Client: The target is the bacterial bifunctional 3-phenylpropionate/cinnamic acid dioxygenase ferredoxin subunit: MGKIKVLNIDDLDNNQSKVINVEDKEIAVFNVDGEFFAIDDKCSHADESLSEGEVYDCKVECPAHGAEFDLKTGEALTPPASKGVTCYKTTTDENSIYIEVEKDA

The starting antibody Fv is: VH: QVQLVQSGAEVKKPGASVKVSCKASGYTSTYAIMHWVRQAPGQGLEWMGYIKMWSDHASYHQNFKDRVTMTRDTSISTAYMELSRLRSDDTAVYYCARADVYEDSVDQKLIWGQGTTVTVSS VL: DIVMSQSPSSLSASVGDRVTITCKSSQSLYSSYYQKNYLAWYQQKPGKSPKLLIYWGTSLESGVPDRFSGSGSGTDFTLTISSLQPEDFATYYCQQDRVKMTFGQGTKLEIK

Predicted structure:
């Protein structure tokens, strides 16, 4: 487990998101009113980017079929999604956004 | 079987608004997506957006985002599409189209309303 | 938007003819999850709502005659009518719903 710098804070404005690639994983990073969240970018039911989805109430909506995911946990909140996506712990310092990535067996 | 019945034809002046209703009857579920699609005379089909019937959240095509509002009233199984600041090129037939949503899938078979003719003329 | 380009825009044919209509999307419609394409074909007659013919690229809707078939994958799709009947003169649309929804511009099929 280790912290990886993924973005400068100034690179991600409020209510914006970006996809980053860490160890061959595509991860969407969201700025929601100054709080940062990180989840897998691919929707569990479509080959679509969650970073391109609408964000509201600390959820993101898959652009393909309207499935909603909790940004804090990665859990699927509505059909058609029944499986969540991986959620990554985020931390910040003055200038940078970090995520923690675990290596699975 | 679900059937969709839309409100009747409307004639409006430029600058006005129109609100079209779409009522579902038969077996309706909480989890459905209601699409709105219009077709100008002699033209093709144009997707306007959708509303998820289990929530108040709608997603709009960029061309309509500033002028369209989609709402629903689950107590009467009805979806609404309101288009404001009407122009003559908004003259079209407006359709609702419903997709049922299931765990792990969205029904690819849309059910269409009969269409609502909206005419915008001075 | 995913752009859907149909060809031809109009077509004259006789009863009994084999007819093909093509549709090309600006992005792949293939789902690796479903192993199918987010593509549908519709028939529309004047004054009527669109009628679904084909969904998932190749699946025939219930009640649609088997002279209709869909083929193709990815970005290139074809609707085929193997032996045209009088009731098949209509306008045909392809439709994607991989990302939001878009329709092709339509193909008007007229009697020769």
């Amino acid at each position: 487990m280790g912290k990886i710098k993924v973005l400068n804070i100034d690179d991600l404005d409020n209510n914006q998101s970006k996809v980053i690639n860490v160890e061959d994983k595509e991860i969407a990073v969201f700025n929601v009113d100054g709080e940062f969240f990180a989840i897998d970018d691919k929707c569990s039911h479509a080959d679509e980017s969650l970073s391109e989805g609408e964000v509201y109430d600390c959820k993101v909506e898959c652009p393909a079929h309207g499935a909603e995911f909790d940004l804090k946990t990665g859990e699927a909140l509505t059909p058609p999604a029944s499986k969540g996506v991986t959620c990554y712990k985020t931390t910040t310092d003055e200038n940078s956004i970090y995520i923690e990535v675990e290596k699975d067996a | 079987q679900v059937q969709l019945v839309q409100s009747g034809a409307e004639v409006k002046k430029p600058g006005a608004s129109v609100k079209v209703s779409c009522k579902a009857s038969g077996y309706t579920s909480t989890y459905a997506i209601m699409h709105w699609v219009r077709q100008a005379p002699g033209q093709g089909l144009e997707w306007m957006g959708y509303i998820k019937m289990w929530s108040d959240h709608a997603s709009y095509h960029q061309n309509f985002k500033d002028r369209v509002t989609m709402t629903r009233d689950t107590s009467i199984s009805t979806a609404y599409m309101e288009l404001s600041r009407l122009r003559s090129d908004d003259t079209a037939v407006y359709y609702c189209a419903r997709a049922d949503v299931y765990e792990d899938s969205v029904d690819q078979k849309l059910i269409w309303g009969q269409g609502t003719t909206v005419t915008v003329s001075s | 938007d995913i752009v859907m380009s149909q060809s031809p825009s109009s077509l004259s044919a006789s009863v009994g003819d084999r007819v093909t209509i093509t549709c090309k999307s600006s992005q792949s419609l293939y789902s690796s999850y479903y192993q199918k394409n987010y593509l549908a074909w519709y028939q529309q007659k004047p004054g009527k709502s669109p009628k679904l013919l084909i969904y998932w690229g190749t699946s025939l809707e219930s009640g649609v005659p088997d002279r209709f078939s869909g083929s193709g994958s990815g970005t290139d799709f074809t609707l085929t009518i193997s032996s045209l009947q009088p009731e098949d003169f209509a306008t045909y649309y392809c439709q994607q719903d991989r990302v939001k929804m878009t329709f092709g511009q339509g193909t008007k099929l007229e009697i020769k």

Consultant: Every structure and outcome here comes from prediction, with no measured affinities behind them.

Client: Numbering each chain sequentially, what do light-chain Y33L and Y38V do?

Consultant: They are predicted to be harmless, though no improvement. In CDR-L1, Leu33 still lies against target His45, while the shorter Val38 loses target His65. Light-chain Ser32 also loses its hydrogen bond to target Asp47. The starting antibody remains the working design.

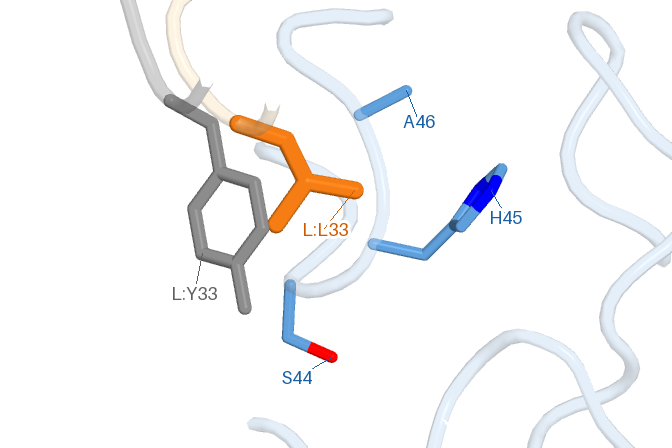
Light-chain Y33L beside target Ser44, His45 and Ala46, with the old side chain gray, the new orange and the target blue. These views use one predicted model apiece and draw its polar contacts as dashes; the discussion ignores those that don't recur across predictions.

Client: What about heavy-chain E103N and D104I?

Consultant: The predicted effect is neutral, so neither is kept. In CDR-H3, Asn103 loses target Ser82, and nonpolar Ile104 gives up hydrogen bonds to target His45, Pro80 and Ser82. New contacts elsewhere, including heavy-chain Tyr31 against target Thr78, may compensate.

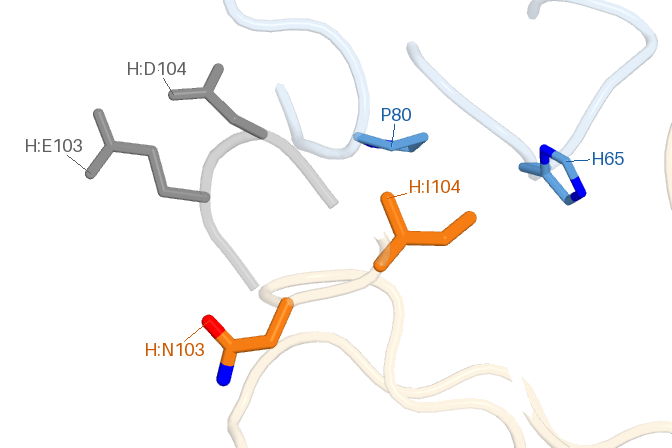
Heavy-chain E103N and D104I near target His65 and Pro80, with the old binder overlaid on the new pose.

Client: And heavy-chain E103Q with D104V?

Consultant: The modelled interaction stays about the same. Gln103 only grazes the target, and Val104 makes no stable contact. Neither acid seems essential, but the working design retains both.

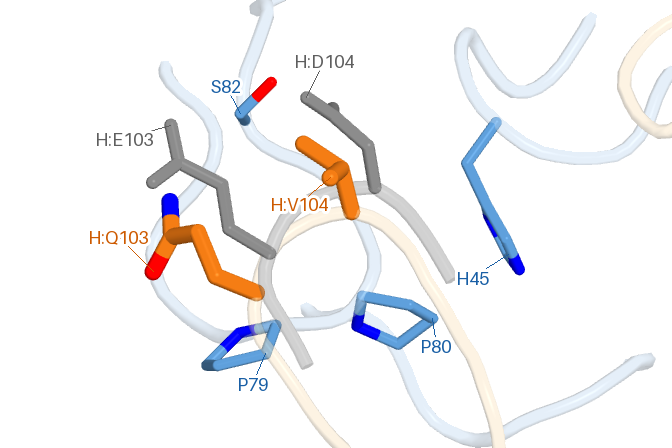
Heavy-chain E103Q and D104V with target His45, Pro79, Pro80 and Ser82.

Client: How do heavy-chain K52T and light-chain Y33T fare?

Consultant: They give a predicted loss, with no reliable pose to inspect. In CDR-H2, Lys52 normally forms salt bridges with target Glu61 and Glu68, which short, neutral threonine cannot do. That is a plausible cause, though the light-chain mutation may contribute.

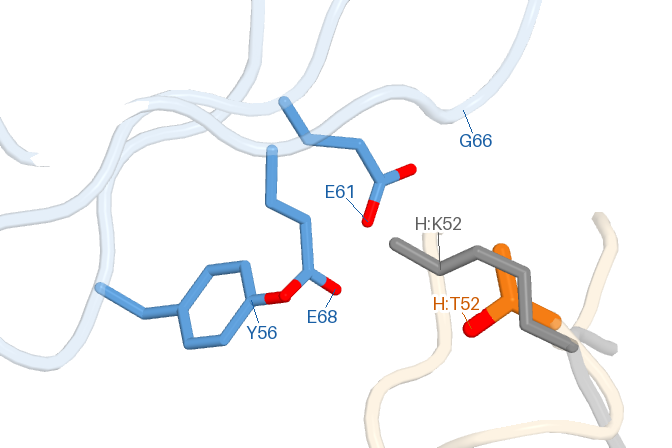
Heavy-chain K52T with target Tyr56, Glu61, Gly66 and Glu68.

Client: What about heavy-chain Y50N and D104T with light-chain Y34L?

Consultant: The calculation disfavors this variant, and its placement is uncertain. Heavy-chain Asp104 tolerates other replacements and light-chain Tyr34 only brushes target His45, so suspicion falls on removing heavy-chain Tyr50, which hydrogen-bonds to target Glu61.

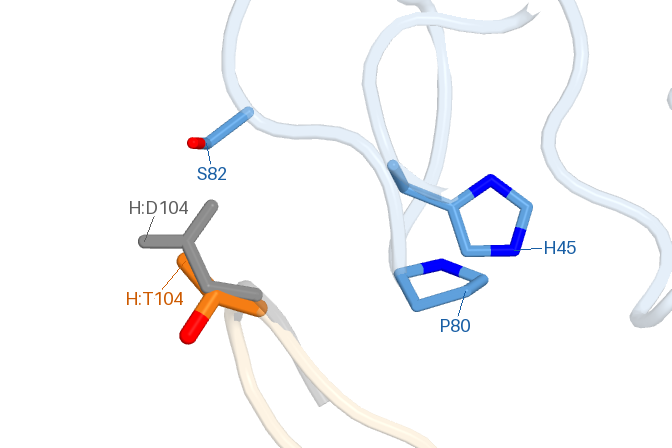
Heavy-chain D104T with target His45, Pro80 and Ser82.

Client: And heavy-chain K52D with D104L?

Consultant: The predicted loss is large. No dependable pose emerges, but aspartate replaces a positive charge beside target Glu61 and Glu68 with a negative one, probably turning attraction into repulsion. The leucine's share cannot be separated.

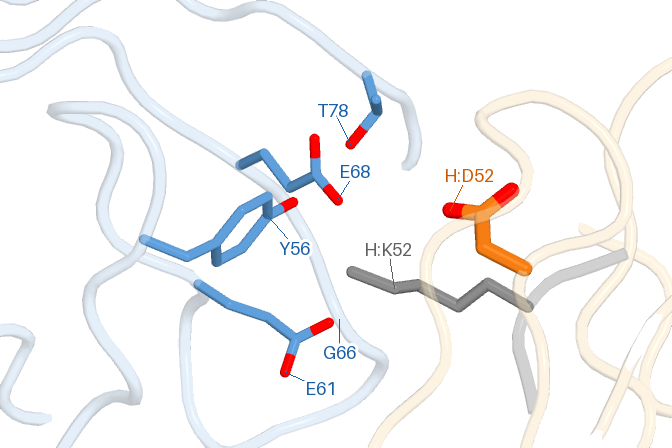
Heavy-chain K52D with target Tyr56, Glu61, Gly66 and Glu68.

Client: What happens with light-chain Y34T and R98H?

Consultant: They bring a predicted gain, and both enter the working design. In CDR-L3, His98 replaces arginine's salt bridge to target Glu48 with a hydrogen bond, drops the bond to target Asp47, and bonds through its backbone to target His65. Light-chain Val99 now meets target Pro63, while Thr34 has no steady contact. The smaller histidine may let CDR-L3 settle closer, although neither mutation is tested alone.

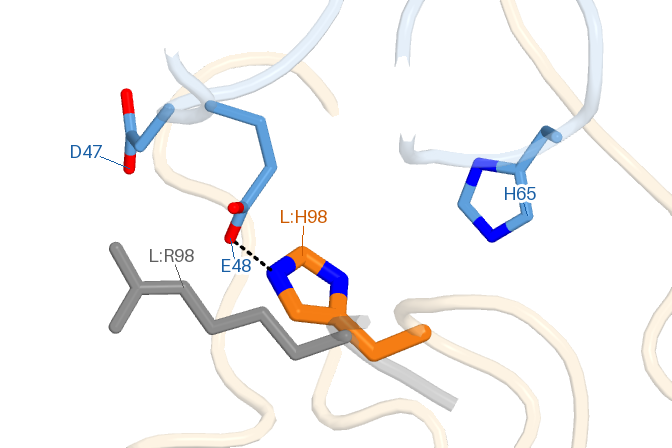
Light-chain R98H with target Asp47, Glu48 and His65.

Client: What about heavy-chain K52R with light-chain H98V?

Consultant: The modelled interaction gets weaker. Heavy-chain Arg52 preserves the salt bridges, whereas light-chain Val98 rests against target Glu48 without histidine's hydrogen bonds. Losing that polar pairing is the likelier cause, though arginine's bulk could matter.

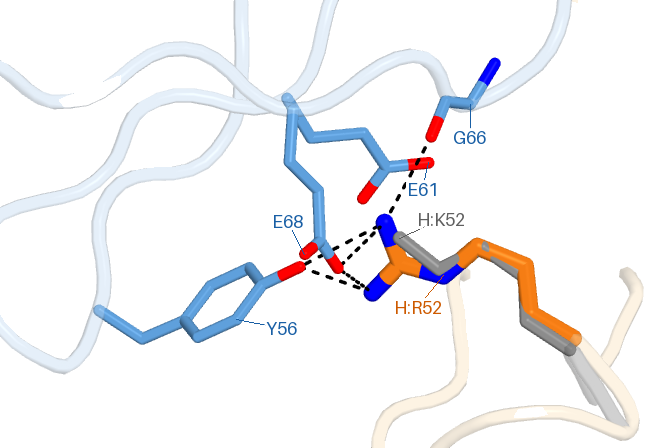
Heavy-chain K52R with target Tyr56, Glu61, Gly66 and Glu68.

Client: And light-chain Q27R with D97N?

Consultant: The prediction is essentially unchanged, so neither is adopted. Arg27 gains a salt bridge to target Glu48, and Asn97 keeps its backbone bond to target His65. An extra charge pair need not help, perhaps because both partners must shed water.

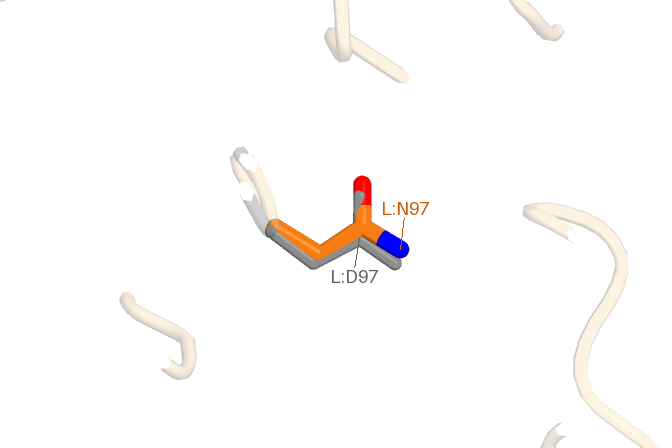
Light-chain D97N, with no target residue close enough to draw.

Client: How about heavy-chain D107P and light-chain S31D?

Consultant: The calculation favors them, and both are carried forward. Where serine made only glancing contact, light-chain Asp31 fits against target Ala46 and Asp47 and accepts a bond from the latter's backbone, despite the like charge of nearby target Glu48. Heavy-chain Pro107 skims target His65 and may stiffen CDR-H3. Light-chain Val99 also gains backbone-to-backbone bonds with target Pro63 and Ala64, suggesting a closer fit.

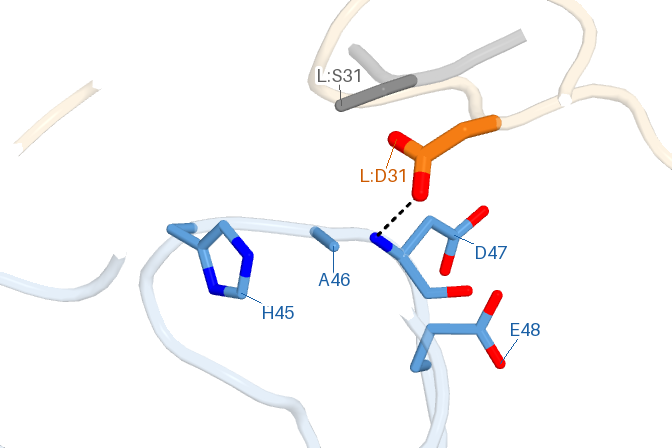
Light-chain S31D with target His45, Ala46, Asp47 and Glu48.

Client: What do heavy-chain H57M, S59N and P107H do?

Consultant: The predicted effect is strongly negative. Heavy-chain His57 and Ser59 both hydrogen-bond to target Glu54 in the working design. Met57 offers only packing, Asn59 switches to target Glu61, and His107 finds no stable partner. Light-chain Val99 loses its backbone bonds too, so the damage may have several sources.

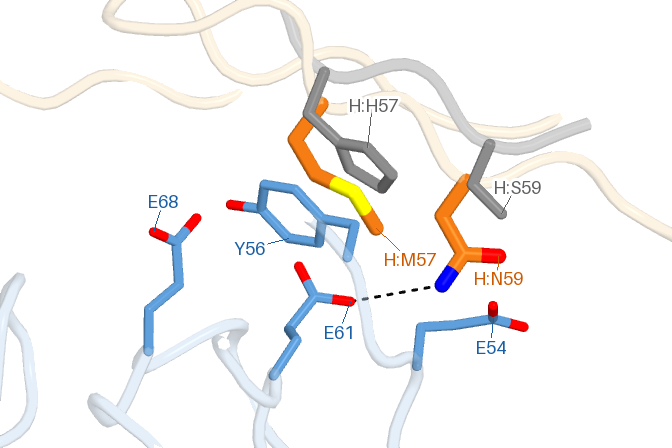
Heavy-chain H57M and S59N with target Glu54, Tyr56, Glu61 and Glu68.

Client: And light-chain D31S with Y33K?

Consultant: That pair is predicted to be harmful. Ser31 returns to glancing contact. Lys33 bonds to the backbone of target Cys43 but covers less of that loop than the broad tyrosine ring. Light-chain Val99 again loses its backbone bonds, consistent with a looser fit.

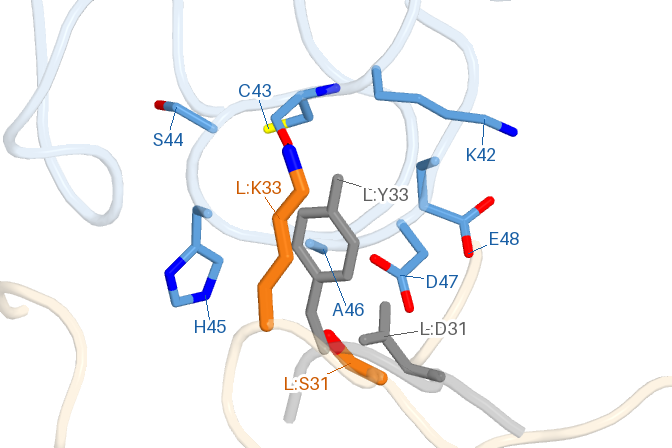
Light-chain D31S and Y33K along target Lys42 through Glu48.

Client: What about heavy-chain E103N with light-chain S32Y?

Consultant: The modelled interaction gets much weaker. Light-chain Tyr32 loses serine's hydrogen bond to target Asp47, and light-chain Val99 loses its backbone pairing. Heavy-chain Asn103, like glutamate, hardly reaches the target, and an earlier variant tolerates it. Since the first variant loses the serine bond harmlessly, tyrosine's bulk may be the problem.

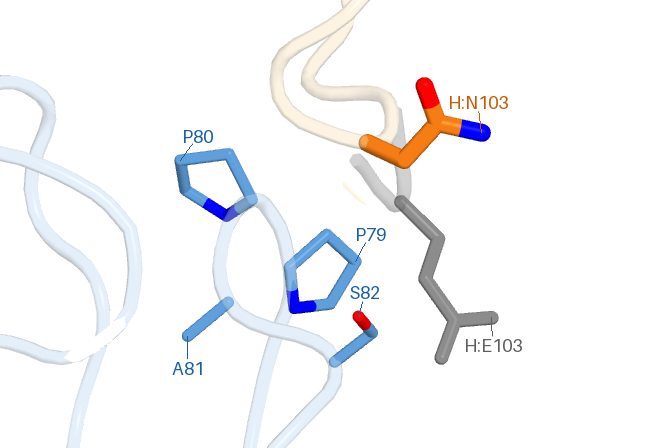
Heavy-chain E103N with target Pro79 through Ser82.

Client: How do heavy-chain V101L and light-chain T34Y and K36V fare?

Consultant: Together they are predicted to be helpful, and all join the working design. Restored light-chain Tyr34 lies against target His45, which threonine only brushes. Heavy-chain Leu101 keeps target Pro79 but loses Pro80, and light-chain position 36 has no steady contact either way. The aromatic contact may help, but no mutation can be credited alone.

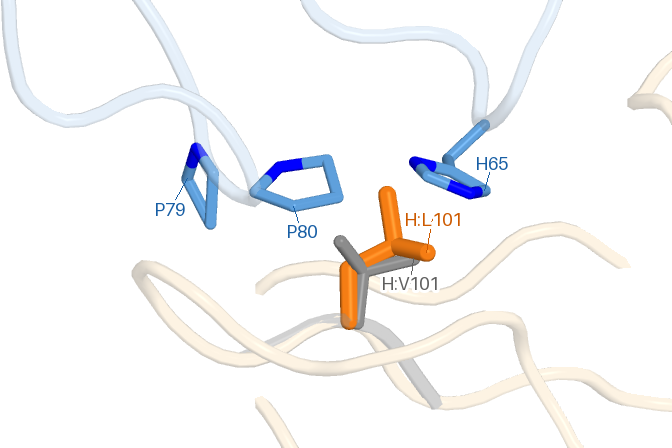
Heavy-chain V101L with target His65, Pro79 and Pro80.

Client: And heavy-chain D104G with Q108T?

Consultant: There is no clear predicted change, so the working design stands. Gly104 loses the bond to target Ser82 but keeps the backbone bond to target Pro80, which needs no side chain. Thr108, like glutamine, just grazes target His65.

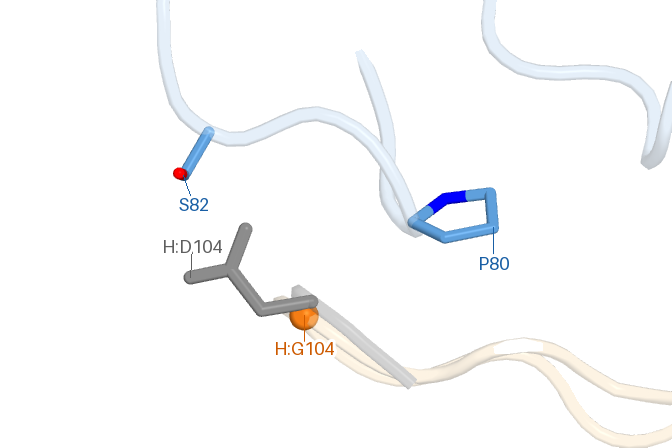
Heavy-chain D104G with target Pro80 and Ser82.

Client: What about heavy-chain S59N and E103W with light-chain S32N?

Consultant: The result is a predicted loss. Heavy-chain Trp103 adds packing on target Thr78, Pro79, Ala81 and Ser82, and Asn59 still bonds to target Glu54. However, heavy-chain His57 loses its bond to that glutamate, and light-chain Asn32 lacks serine's side-chain bond to target Asp47. The extra packing apparently cannot compensate.

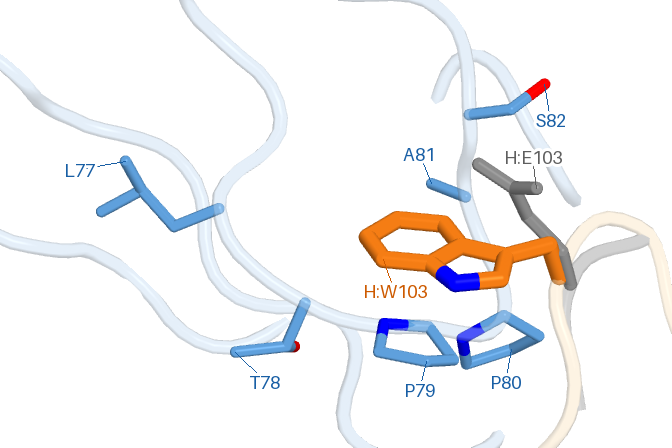
Heavy-chain E103W with target Leu77 through Ser82.

Client: And heavy-chain H57A with S59V?

Consultant: The predicted effect is negative. Ala57 still touches target Tyr56 and Val59 touches target Glu54, but neither side chain can hydrogen-bond. Depriving that carboxylate of these donors probably explains the result.

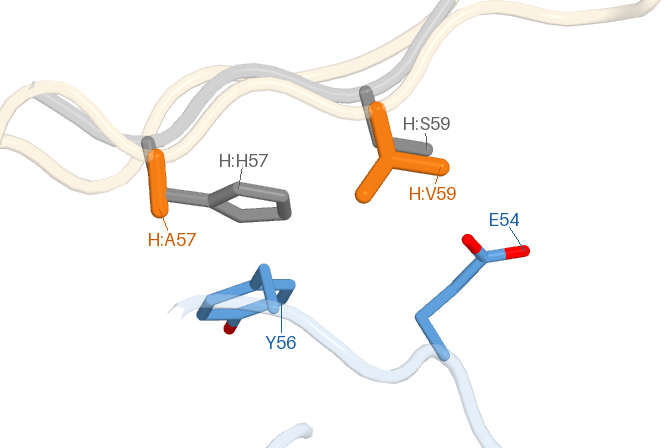
Heavy-chain H57A and S59V with target Glu54 and Tyr56.

Client: Which design comes out best overall?

Consultant: The one carrying heavy-chain V101L and D107P with light-chain S31D, K36V and R98H. Its predicted gain over the start is large, and confidence in the modelled interface is moderate.

Its sequence is: VH: QVQLVQSGAEVKKPGASVKVSCKASGYTSTYAIMHWVRQAPGQGLEWMGYIKMWSDHASYHQNFKDRVTMTRDTSISTAYMELSRLRSDDTAVYYCARADLYEDSVPQKLIWGQGTTVTVSS VL: DIVMSQSPSSLSASVGDRVTITCKSSQSLYDSYYQVNYLAWYQQKPGKSPKLLIYWGTSLESGVPDRFSGSGSGTDFTLTISSLQPEDFATYYCQQDHVKMTFGQGTKLEIK

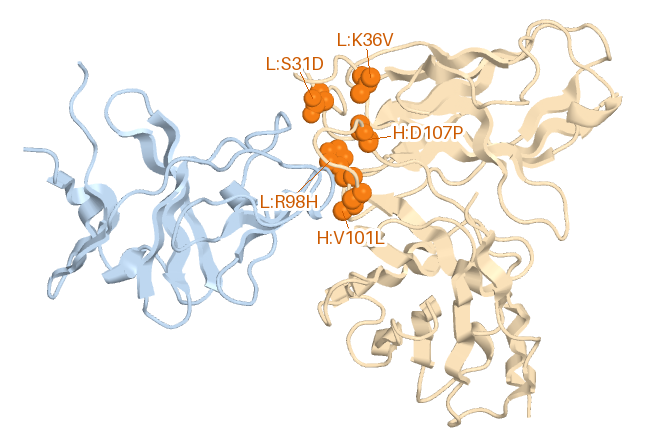
The final complex, with the target pale blue, the binder pale orange and side chains that differ from the start as orange spheres.

Client: So what does this target want from a binder?

Consultant: The predictions favor positive charge and hydrogen-bond donors facing its acidic patch. Heavy-chain Lys52 pairs with target Glu61 and Glu68, supported by heavy-chain Tyr50, while heavy-chain His57 and Ser59 and light-chain Lys100 meet target Glu54. Aromatic or nonpolar side chains at heavy-chain 31, 54 and 101 cover target Thr78 and Pro79.

Against the target's His45 to Glu48 loop, they favor compact polar residues at light-chain 31, 32 and 98, with tyrosines at 33 and 34. They also favor a fit that lets light-chain Val99 pair its backbone with target Pro63 and Ala64. Heavy-chain 103 and 104 look more forgiving.

Because the mutations come in groups, these preferences are inferences. They argue against removing or reversing the charge at heavy-chain 52, making heavy-chain 57 and 59 nonpolar, or enlarging light-chain Ser32.